# Designing a nanobody against an N-acetyltransferase domain-containing protein

Target sequence: MTEYKDSLAESFKAGVTTVRNDKFHRYELHVDGELAVISQFLDKPGHIDFIHTETKPQFNGQGLAKVLAHFALDDVVASGKRIIPHCPYIAAYLKKHEGYEQDVDWPAEMPVGEPDNE

Starting nanobody: QVQLQESGGGLVQAGGSLRLSCKASGITFSDYTMTWYRQAPGKERELVALIFTEGRIFTVDSVKGRFTISRDNVQNTVYLEMNNLKPEDTAVYYCNALDRFTLENYWGQGTQVTVSS

Predicted complex (target, then binder):
Amino acid sequence: MTEYKDSLAESFKAGVTTVRNDKFHRYELHVDGELAVISQFLDKPGHIDFIHTETKPQFNGQGLAKVLAHFALDDVVASGKRIIPHCPYIAAYLKKHEGYEQDVDWPAEMPVGEPDNE
Amino acid sequence: QVQLQESGGGLVQAGGSLRLSCKASGITFSDYTMTWYRQAPGKERELVALIFTEGRIFTVDSVKGRFTISRDNVQNTVYLEMNNLKPEDTAVYYCNALDRFTLENYWGQGTQVTVSS
């Protein structure tokens, strides 16, 4: 099952807020007003393309990036758009958490040096 | 006191090439994700390409295969090599540095690229 559903209690941390910042094209998580995590995206027709996730080092290990990923992916789906996970963190999150399978378009990549292994 | 200075913009004919540079000072450059943005008249600023601290790159589809981002951590410089330029590439190009420890963004003043048809 999905850790994000069990983490609803974990996401209820004092002073944690999540927001979409369209000026900087990123989702943001703030702890007591301090920016702690970002997930940067491109807003494409029909898609939100996640390209980078970064957590400030002093906030590492608190599960905050997982909280932001859950918020951001739900927001994208609620907006009627599909998810492209170019961001390694979001890609890993989607592989571990159920519920988004029908909303994800995985990037097409050509195998490096492996056209014969198809 | 972070400073980013772009250079290399100018007027060029369609099909031509330019190389943009962005020299950084006042930072530990290797700790920064470097990004090129552009803003055409009357449009929102848009991401063009970025290069992460570990060297992985991302380039938007509209310029993929024509533009190449790279970095030189010895010279504290990020580059954008632009080939096969088109009139729709006309914009002010901005360098951006994202501090991975503070999540603060720093911006250069921009350099104008004008591609005539």
């Amino acid at each position: 099952m999905t850790e994000y559903k069990d983490s609803l209690a974990e996401s209820f941390k004092a002073g944690v807020t999540t927001v979409r910042n369209d000026k900087f094209h990123r989702y943001e998580l703030h702890v007591d007003g301090e920016l702690a995590v970002i997930s940067q995206f491109l807003d494409k027709p029909g898609h939100i393309d996640f390209i980078h996730t970064e957590t400030k080092p002093q906030f590492n290990g608190q599960g905050l990036a997982k909280v932001l990923a859950h918020f951001a992916l739900d927001d994208v789906v609620a907006s009627g758009k599909r998810i492209i996970p170019h961001c390694p963190y979001i890609a890993a999150y989607l592989k571990k958490h159920e519920g988004y399978e029908q909303d994800v378009d995985w990037p097409a990549e050509m195998p490096v040096g492996e056209p014969d292994n198809e | 006191q972070v400073q980013l200075q772009e250079s290399g913009g100018g007027l060029v004919q369609a099909g031509g090439s330019l190389r943009l540079s962005c020299k950084a000072s006042g930072i530990t450059f290797s700790d920064y994700t470097m990004t090129w943005y552009r803003q055409a008249p009357g449009k929102e600023r848009e991401l063009v390409a970025l290069i992460f601290t570990e060297g992985r790159i991302f380039t938007v589809d509209s310029v993929k295969g024509r533009f190449t981002i790279s970095r030189d951590n010895v010279q504290n410089t990020v580059y954008l090599e632009m080939n096969n330029l088109k009139p729709e590439d006309t914009a002010v190009y901005y360098c951006n540095a994202l501090d991975r420890f503070t999540l603060e963004n720093y911006w250069g003043q921009g350099t104008q690229v004008t591609v005539s048809s």

The site lay mainly on the target's strands, with nonpolar L35, V37, I38, L42 and I51 among polar Q40, K44, H52 and E54. Helical P57 and P88 also contributed. Numbering runs sequentially along each chain, without an antibody scheme. All structures were modelled, and every effect on binding came from a computed interface score rather than an experiment.

Each trial edited the parent, the best design so far. Edited residues belong to the binder, and the residues they touch to the target.

## CDR2 and CDR3 on the strands

Trial 1 made L50I, F52Q, L98R and L103I. L103 had covered target L35, V37, I38, E54 and K56, and F52 lay against H52. L50 had grazed I51, and L98 had grazed R26, I38 and H52. The variant was a much poorer predicted binder. No reliable pose emerged, though a new charge near target R26 may have been unfavorable.

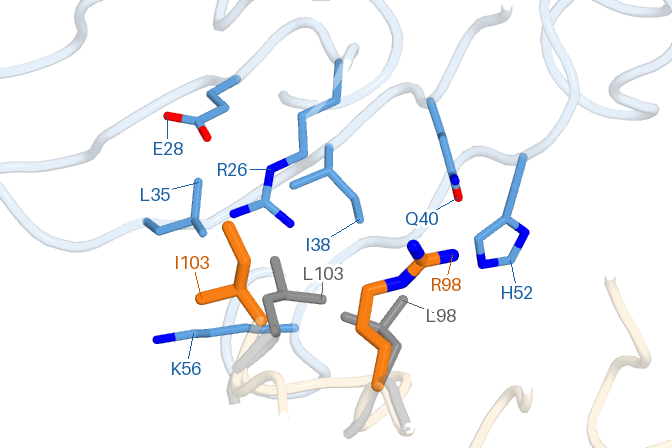
L103I and L98R overlaid on the parent's pose near target R26, L35 and I38, with old side chains gray, new ones orange and target residues blue. These views use one predicted model apiece and draw its polar contacts as dashes; the text follows the consensus of the predictions, so the two can differ.

Trial 2 combined L50Y, beside target I51, with R56L and F101Y, whose original side chains rested on P88 and P57 respectively. It came out behind in the prediction. The pose shifted: Y50 hydrogen-bonded to the backbone of target I51 and Y101 kept P57, but L56 found no lasting partner, perhaps lacking arginine's reach.

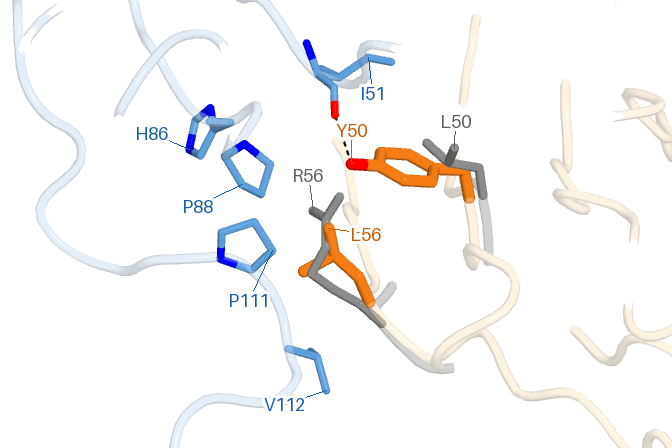
R56L and L50Y near target I51, H86 and P88.

Trial 3 joined L50Y to F58Y and L103F. L50 had brushed target I51, F58 had covered L42, I51 and H86, and L103 sat on the patch around V37. The set was predicted to weaken binding. F103 added target A36, T55 and a backbone hydrogen bond to R26, while Y50 met H52 and Y58 met H86 and P111. The shifted pose added framework contacts but cost the packing on target P88 and E54, so tyrosine's bulk may have displaced the binder.

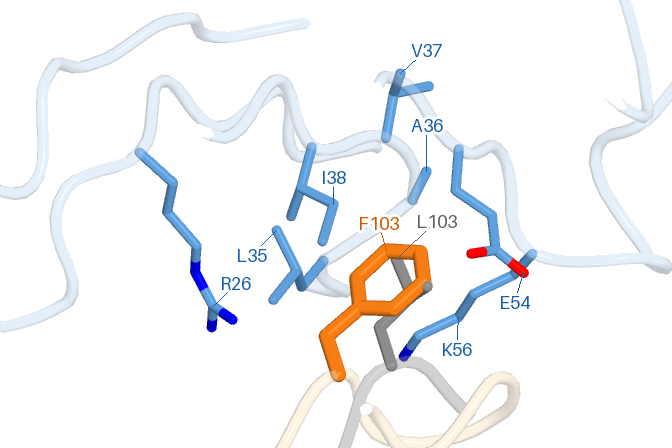
L103F among target R26, L35, A36 and V37.

Trial 4 made F52Y, R56I, L103I and N105A, where the parent met target H52, P88, the V37 patch and, faintly, R26. These edits were predicted to be very harmful. The model could not place the binder confidently, leaving the cause open.

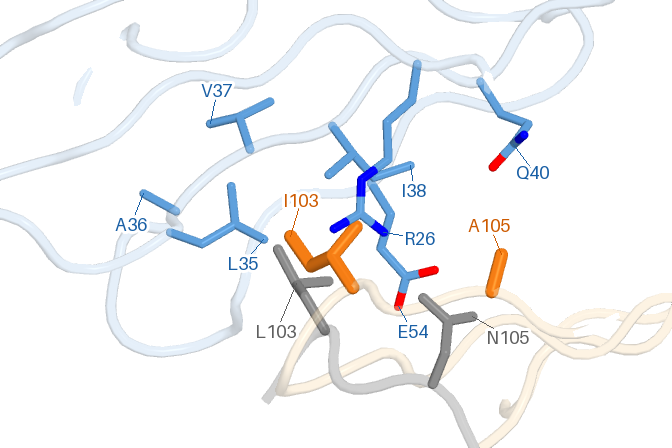
L103I and N105A near target R26, V37 and I38.

In trial 5, F52Y and R56I, at target H52 and P88, accompanied R100Y and L103E. R100 had formed a salt bridge with E54, which L103 also touched. The design was far inferior by the score. Its pose was uncertain, but removing a positive charge and adding a negative one near target E54 plausibly hurt.

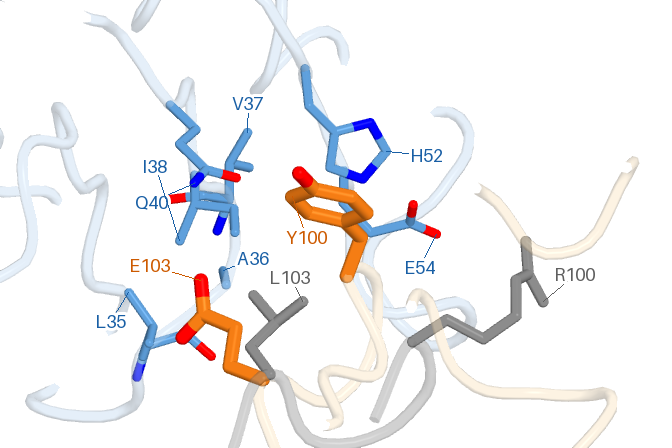
L103E and R100Y overlaid on the parent's pose near target V37, I38 and E54.

Trial 6 comprised L50I, F58I and R100N. Both original hydrophobic residues had touched target I51, and R100 had paired with E54. The variant fell far behind in the prediction, without a dependable pose. Asparagine cannot form a salt bridge, and isoleucine's branching near the backbone may have fitted badly.

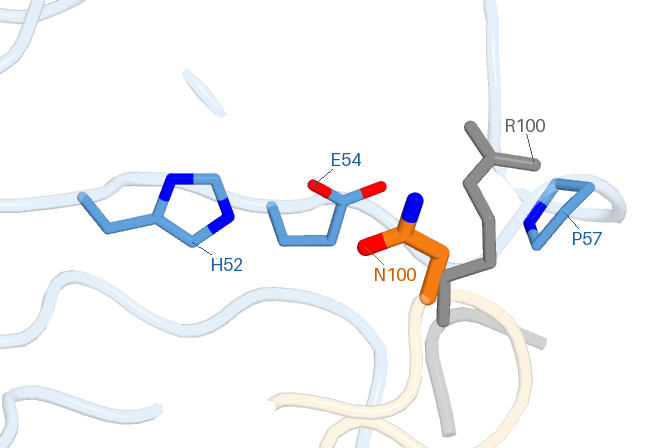
R100N near target H52, E54 and P57.

## The prolines and the patch around V37

Trial 7 made R56H, F101L and L103R, replacing the partners of target P88, P57 and the V37 patch. This was predicted to weaken binding greatly. No convincing complex formed in the model, possibly because arginine put a charge against nonpolar side chains.

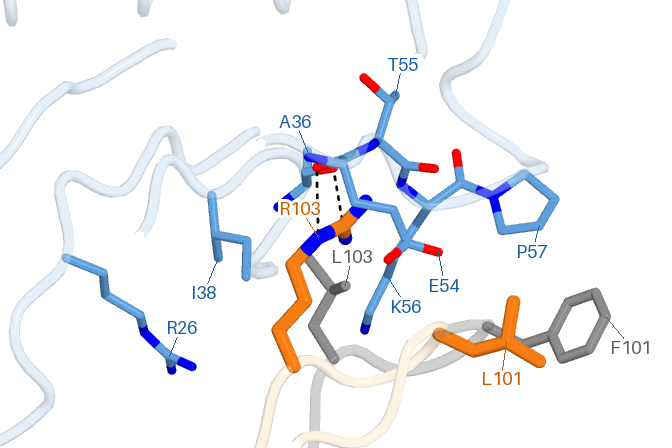
L103R and F101L near target I38, K56 and P57.

Trial 8 introduced R56L, L98G and L103G. R56 had rested on target P88, and both leucines had reached I38, L98 only lightly. A far poorer predicted binder resulted, with no settled pose. Glycine offers no side chain for packing and probably loosened CDR3.

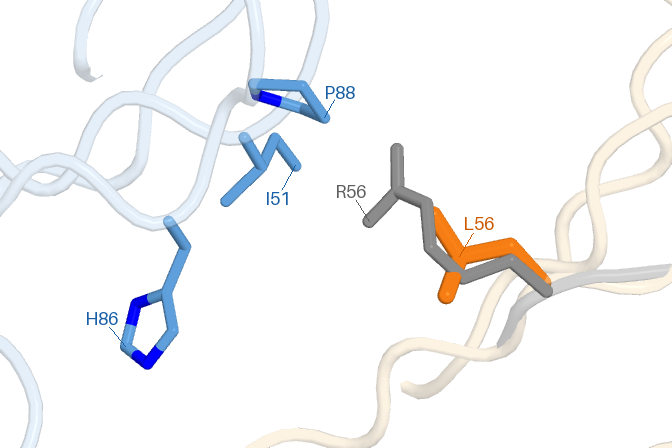
R56L overlaid on the parent's pose near target I51, H86 and P88.

Trial 9 made F101Y, T102M, L103Q and N105L. F101 had lain on target P57 and L103 on the V37 patch, while T102 and N105 skimmed K56 and R26. By the score, it was greatly inferior. The pose was unresolved, though polar glutamine may have suited the patch poorly.

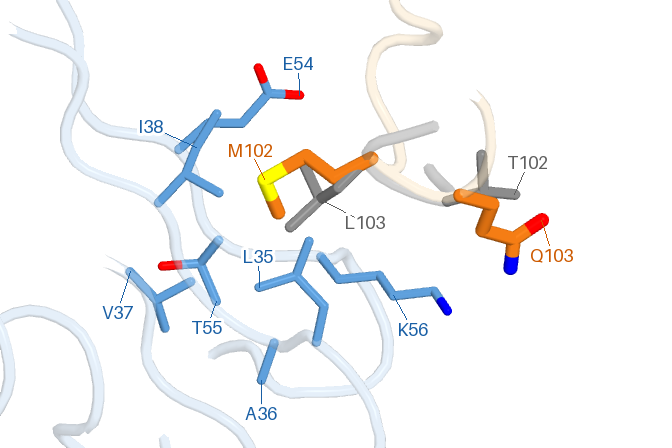
L103Q and T102M near target V37, I38 and K56.

Trial 10 combined T33S, L98F, L103F and N105Q. Apart from L103 on the V37 patch, the old residues had only light contacts: T33 with target H52, L98 with R26, I38 and H52, and N105 with R26. The variant came out far ahead in the prediction and became the parent. F98 settled on target I38, and F103 added A36 and T55 to the leucine's contacts. S33 had no stable partner, Q105 brushed F24 and R26, and R100's hold on E54 loosened. The two rings probably covered the nonpolar surface more fully, but neither edit was isolated, and L103F had also appeared in trial 3's inferior set.

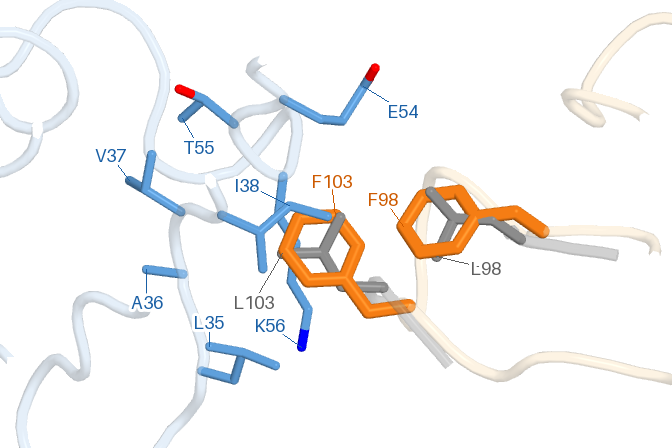
L103F and L98F against target L35, A36, V37 and I38.

Trial 11 made F58H, F101D and F103Q, replacing rings that had covered target L42, I51 and H86, then P57, then the V37 patch. The edits were predicted to be severely harmful. No trustworthy pose remained, likely because three hydrophobic contacts turned polar together.

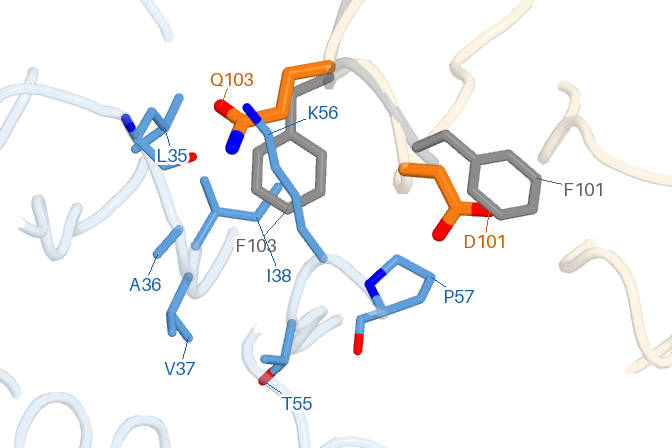
F103Q and F101D overlaid on the parent's pose near target V37, K56 and P57.

## Around I51, H52 and E54

Trial 12 made R56L, F58L and R100D. R56 had met target P88, F58 had spanned L42, I51 and H86, and R100 now only skimmed E54, K56 and P57. The result was a much poorer predicted binder. Its placement was uncertain, although aspartate could have repelled target E54.

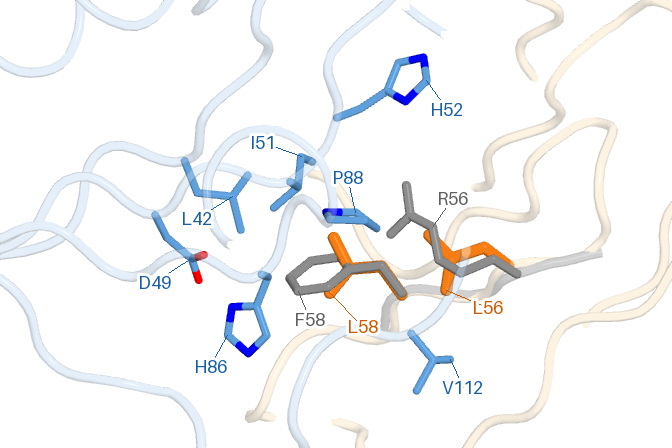
R56L and F58L overlaid on the parent's pose near target L42, I51, H86 and P88.

Trial 13 combined R56L, at target P88, with R100Y and Q105M, where the parent lightly touched the E54 region and F24 and R26, respectively. It ended far behind in the prediction, lacking a credible pose. Losing two positive charges against an acidic target may have mattered.

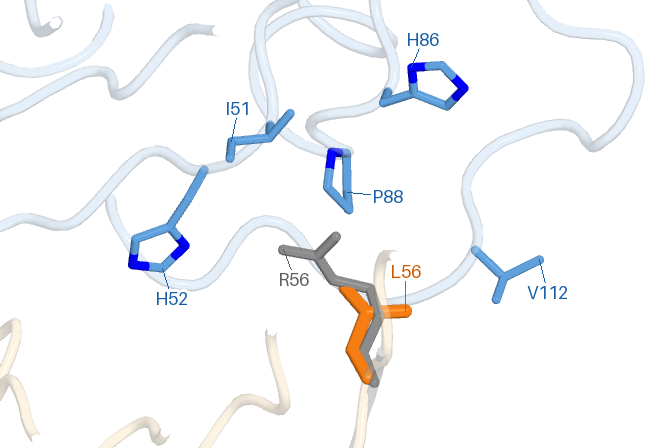
R56L overlaid on the parent's pose near target H52, H86 and P88.

Trial 14 made Y32N, F52L and I57T. Only F52 had a steady partner, target H52. The set was predicted to be helpful and was carried forward. L52 kept that contact, while N32 and T57 had none. Binder L47, L50 and D61 gained packing on target H25, Q40 and K44, respectively, as R56 eased off P88 and F58 off L42 and H86. The smaller leucine may have let the binder reseat, though the other edits could have acted indirectly.

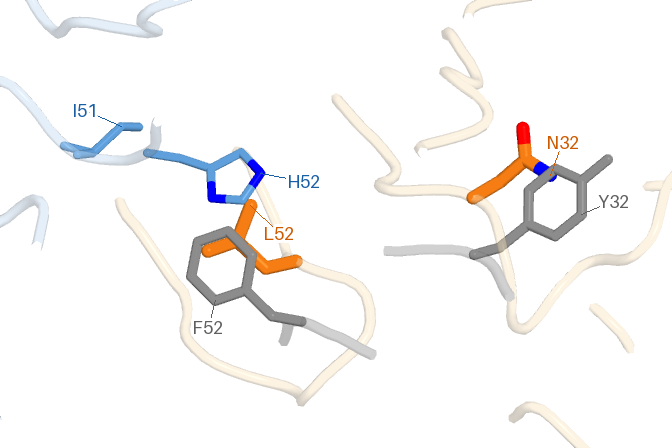
F52L and Y32N with target I51 and H52.

Trial 15 made N96F, T102W and F103V. N96 and T102 had grazed target F24 and K56, while F103 covered the V37 patch. These edits were predicted to weaken binding sharply. F96 packed on target F24, and W102 took over the patch with a backbone hydrogen bond to R26, leaving V103 just brushing K56. Despite gains at target H86 and R26, packing on Q40, I38 and E54 by binder L50, F98 and R100 disappeared. Moving the ring along CDR3 apparently disturbed the wider fit.

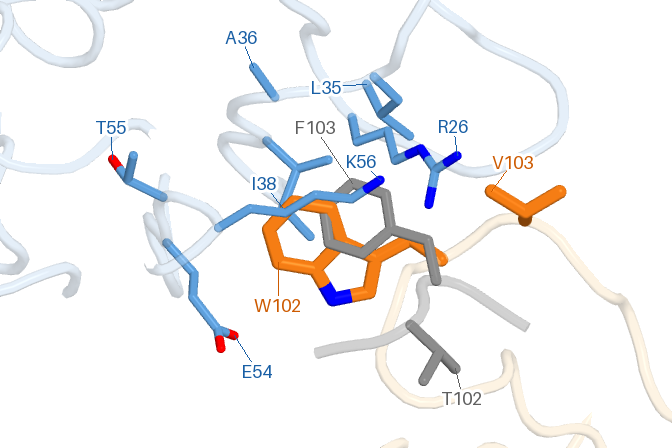
T102W and F103V near target R26, L35 and K56, with the parent overlaid on the new pose.

Trial 16 comprised L50F, L52F, R56K and T59I. L50 had packed on target Q40 and I51, and L52 on H52. R56 had skimmed I51, H52, H86 and P88, and T59 had grazed L42. The variant was inferior by the score. F50 kept I51 but lost Q40, F52 stayed on H52, K56 brushed H86 and V112, and I59 had no lasting contact. Although binder F58 regained H86, the two new rings may have crowded CDR2.

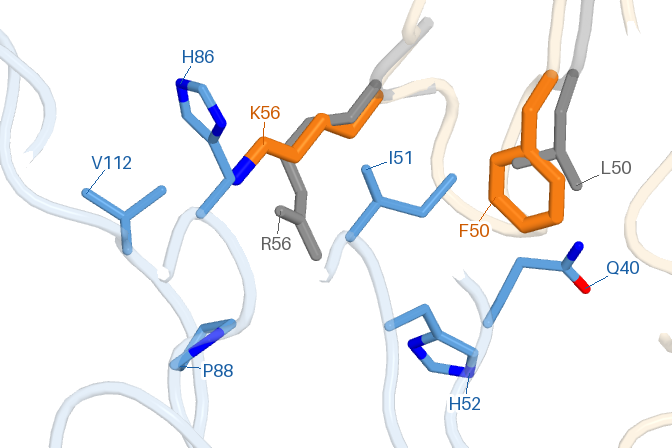
R56K and L50F near target Q40, I51 and H86.

## What the target asks of a binder

The best design came from trial 14 and carried T33S, L98F, L103F, N105Q, Y32N, F52L and I57T. It was a far better predicted binder than the start, with a confidently modelled interface.

Final sequence: QVQLQESGGGLVQAGGSLRLSCKASGITFSDNSMTWYRQAPGKERELVALILTEGRTFTVDSVKGRFTISRDNVQNTVYLEMNNLKPEDTAVYYCNAFDRFTFEQYWGQGTQVTVSS

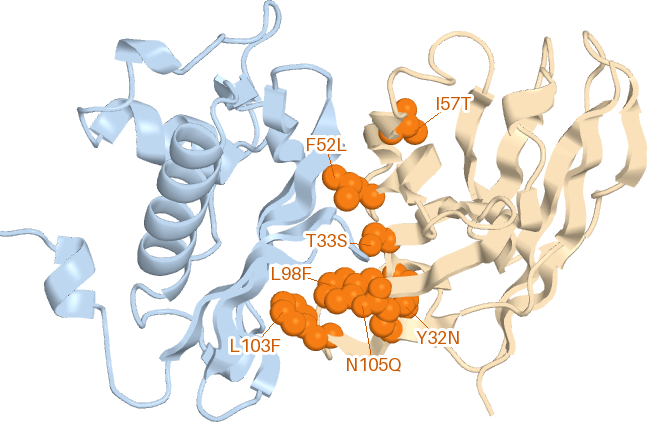
The final complex, with the target pale blue, the binder pale orange and side chains changed from the start as orange spheres.

The predictions favored phenylalanines in CDR3: F103 across target L35, A36, V37 and E54 through K56, F98 on I38, and F101 on P57. In CDR2 they favored leucine at 50, on target Q40 and I51, and at 52, on H52, with F58 against I51. Framework L47 covered target H25 and L42, and W107 met F24. Polar partners completed the modelled interface: binder R100 and D61 formed salt bridges with target E54 and K44, and Q105 hydrogen-bonded to R26.

The predictions disfavored sets that made position 103 small, polar, charged or branched near the backbone, put a ring at 50, or replaced R56, F58, R100 or F101. Because every trial changed several residues, these preferences remain inferences from combinations.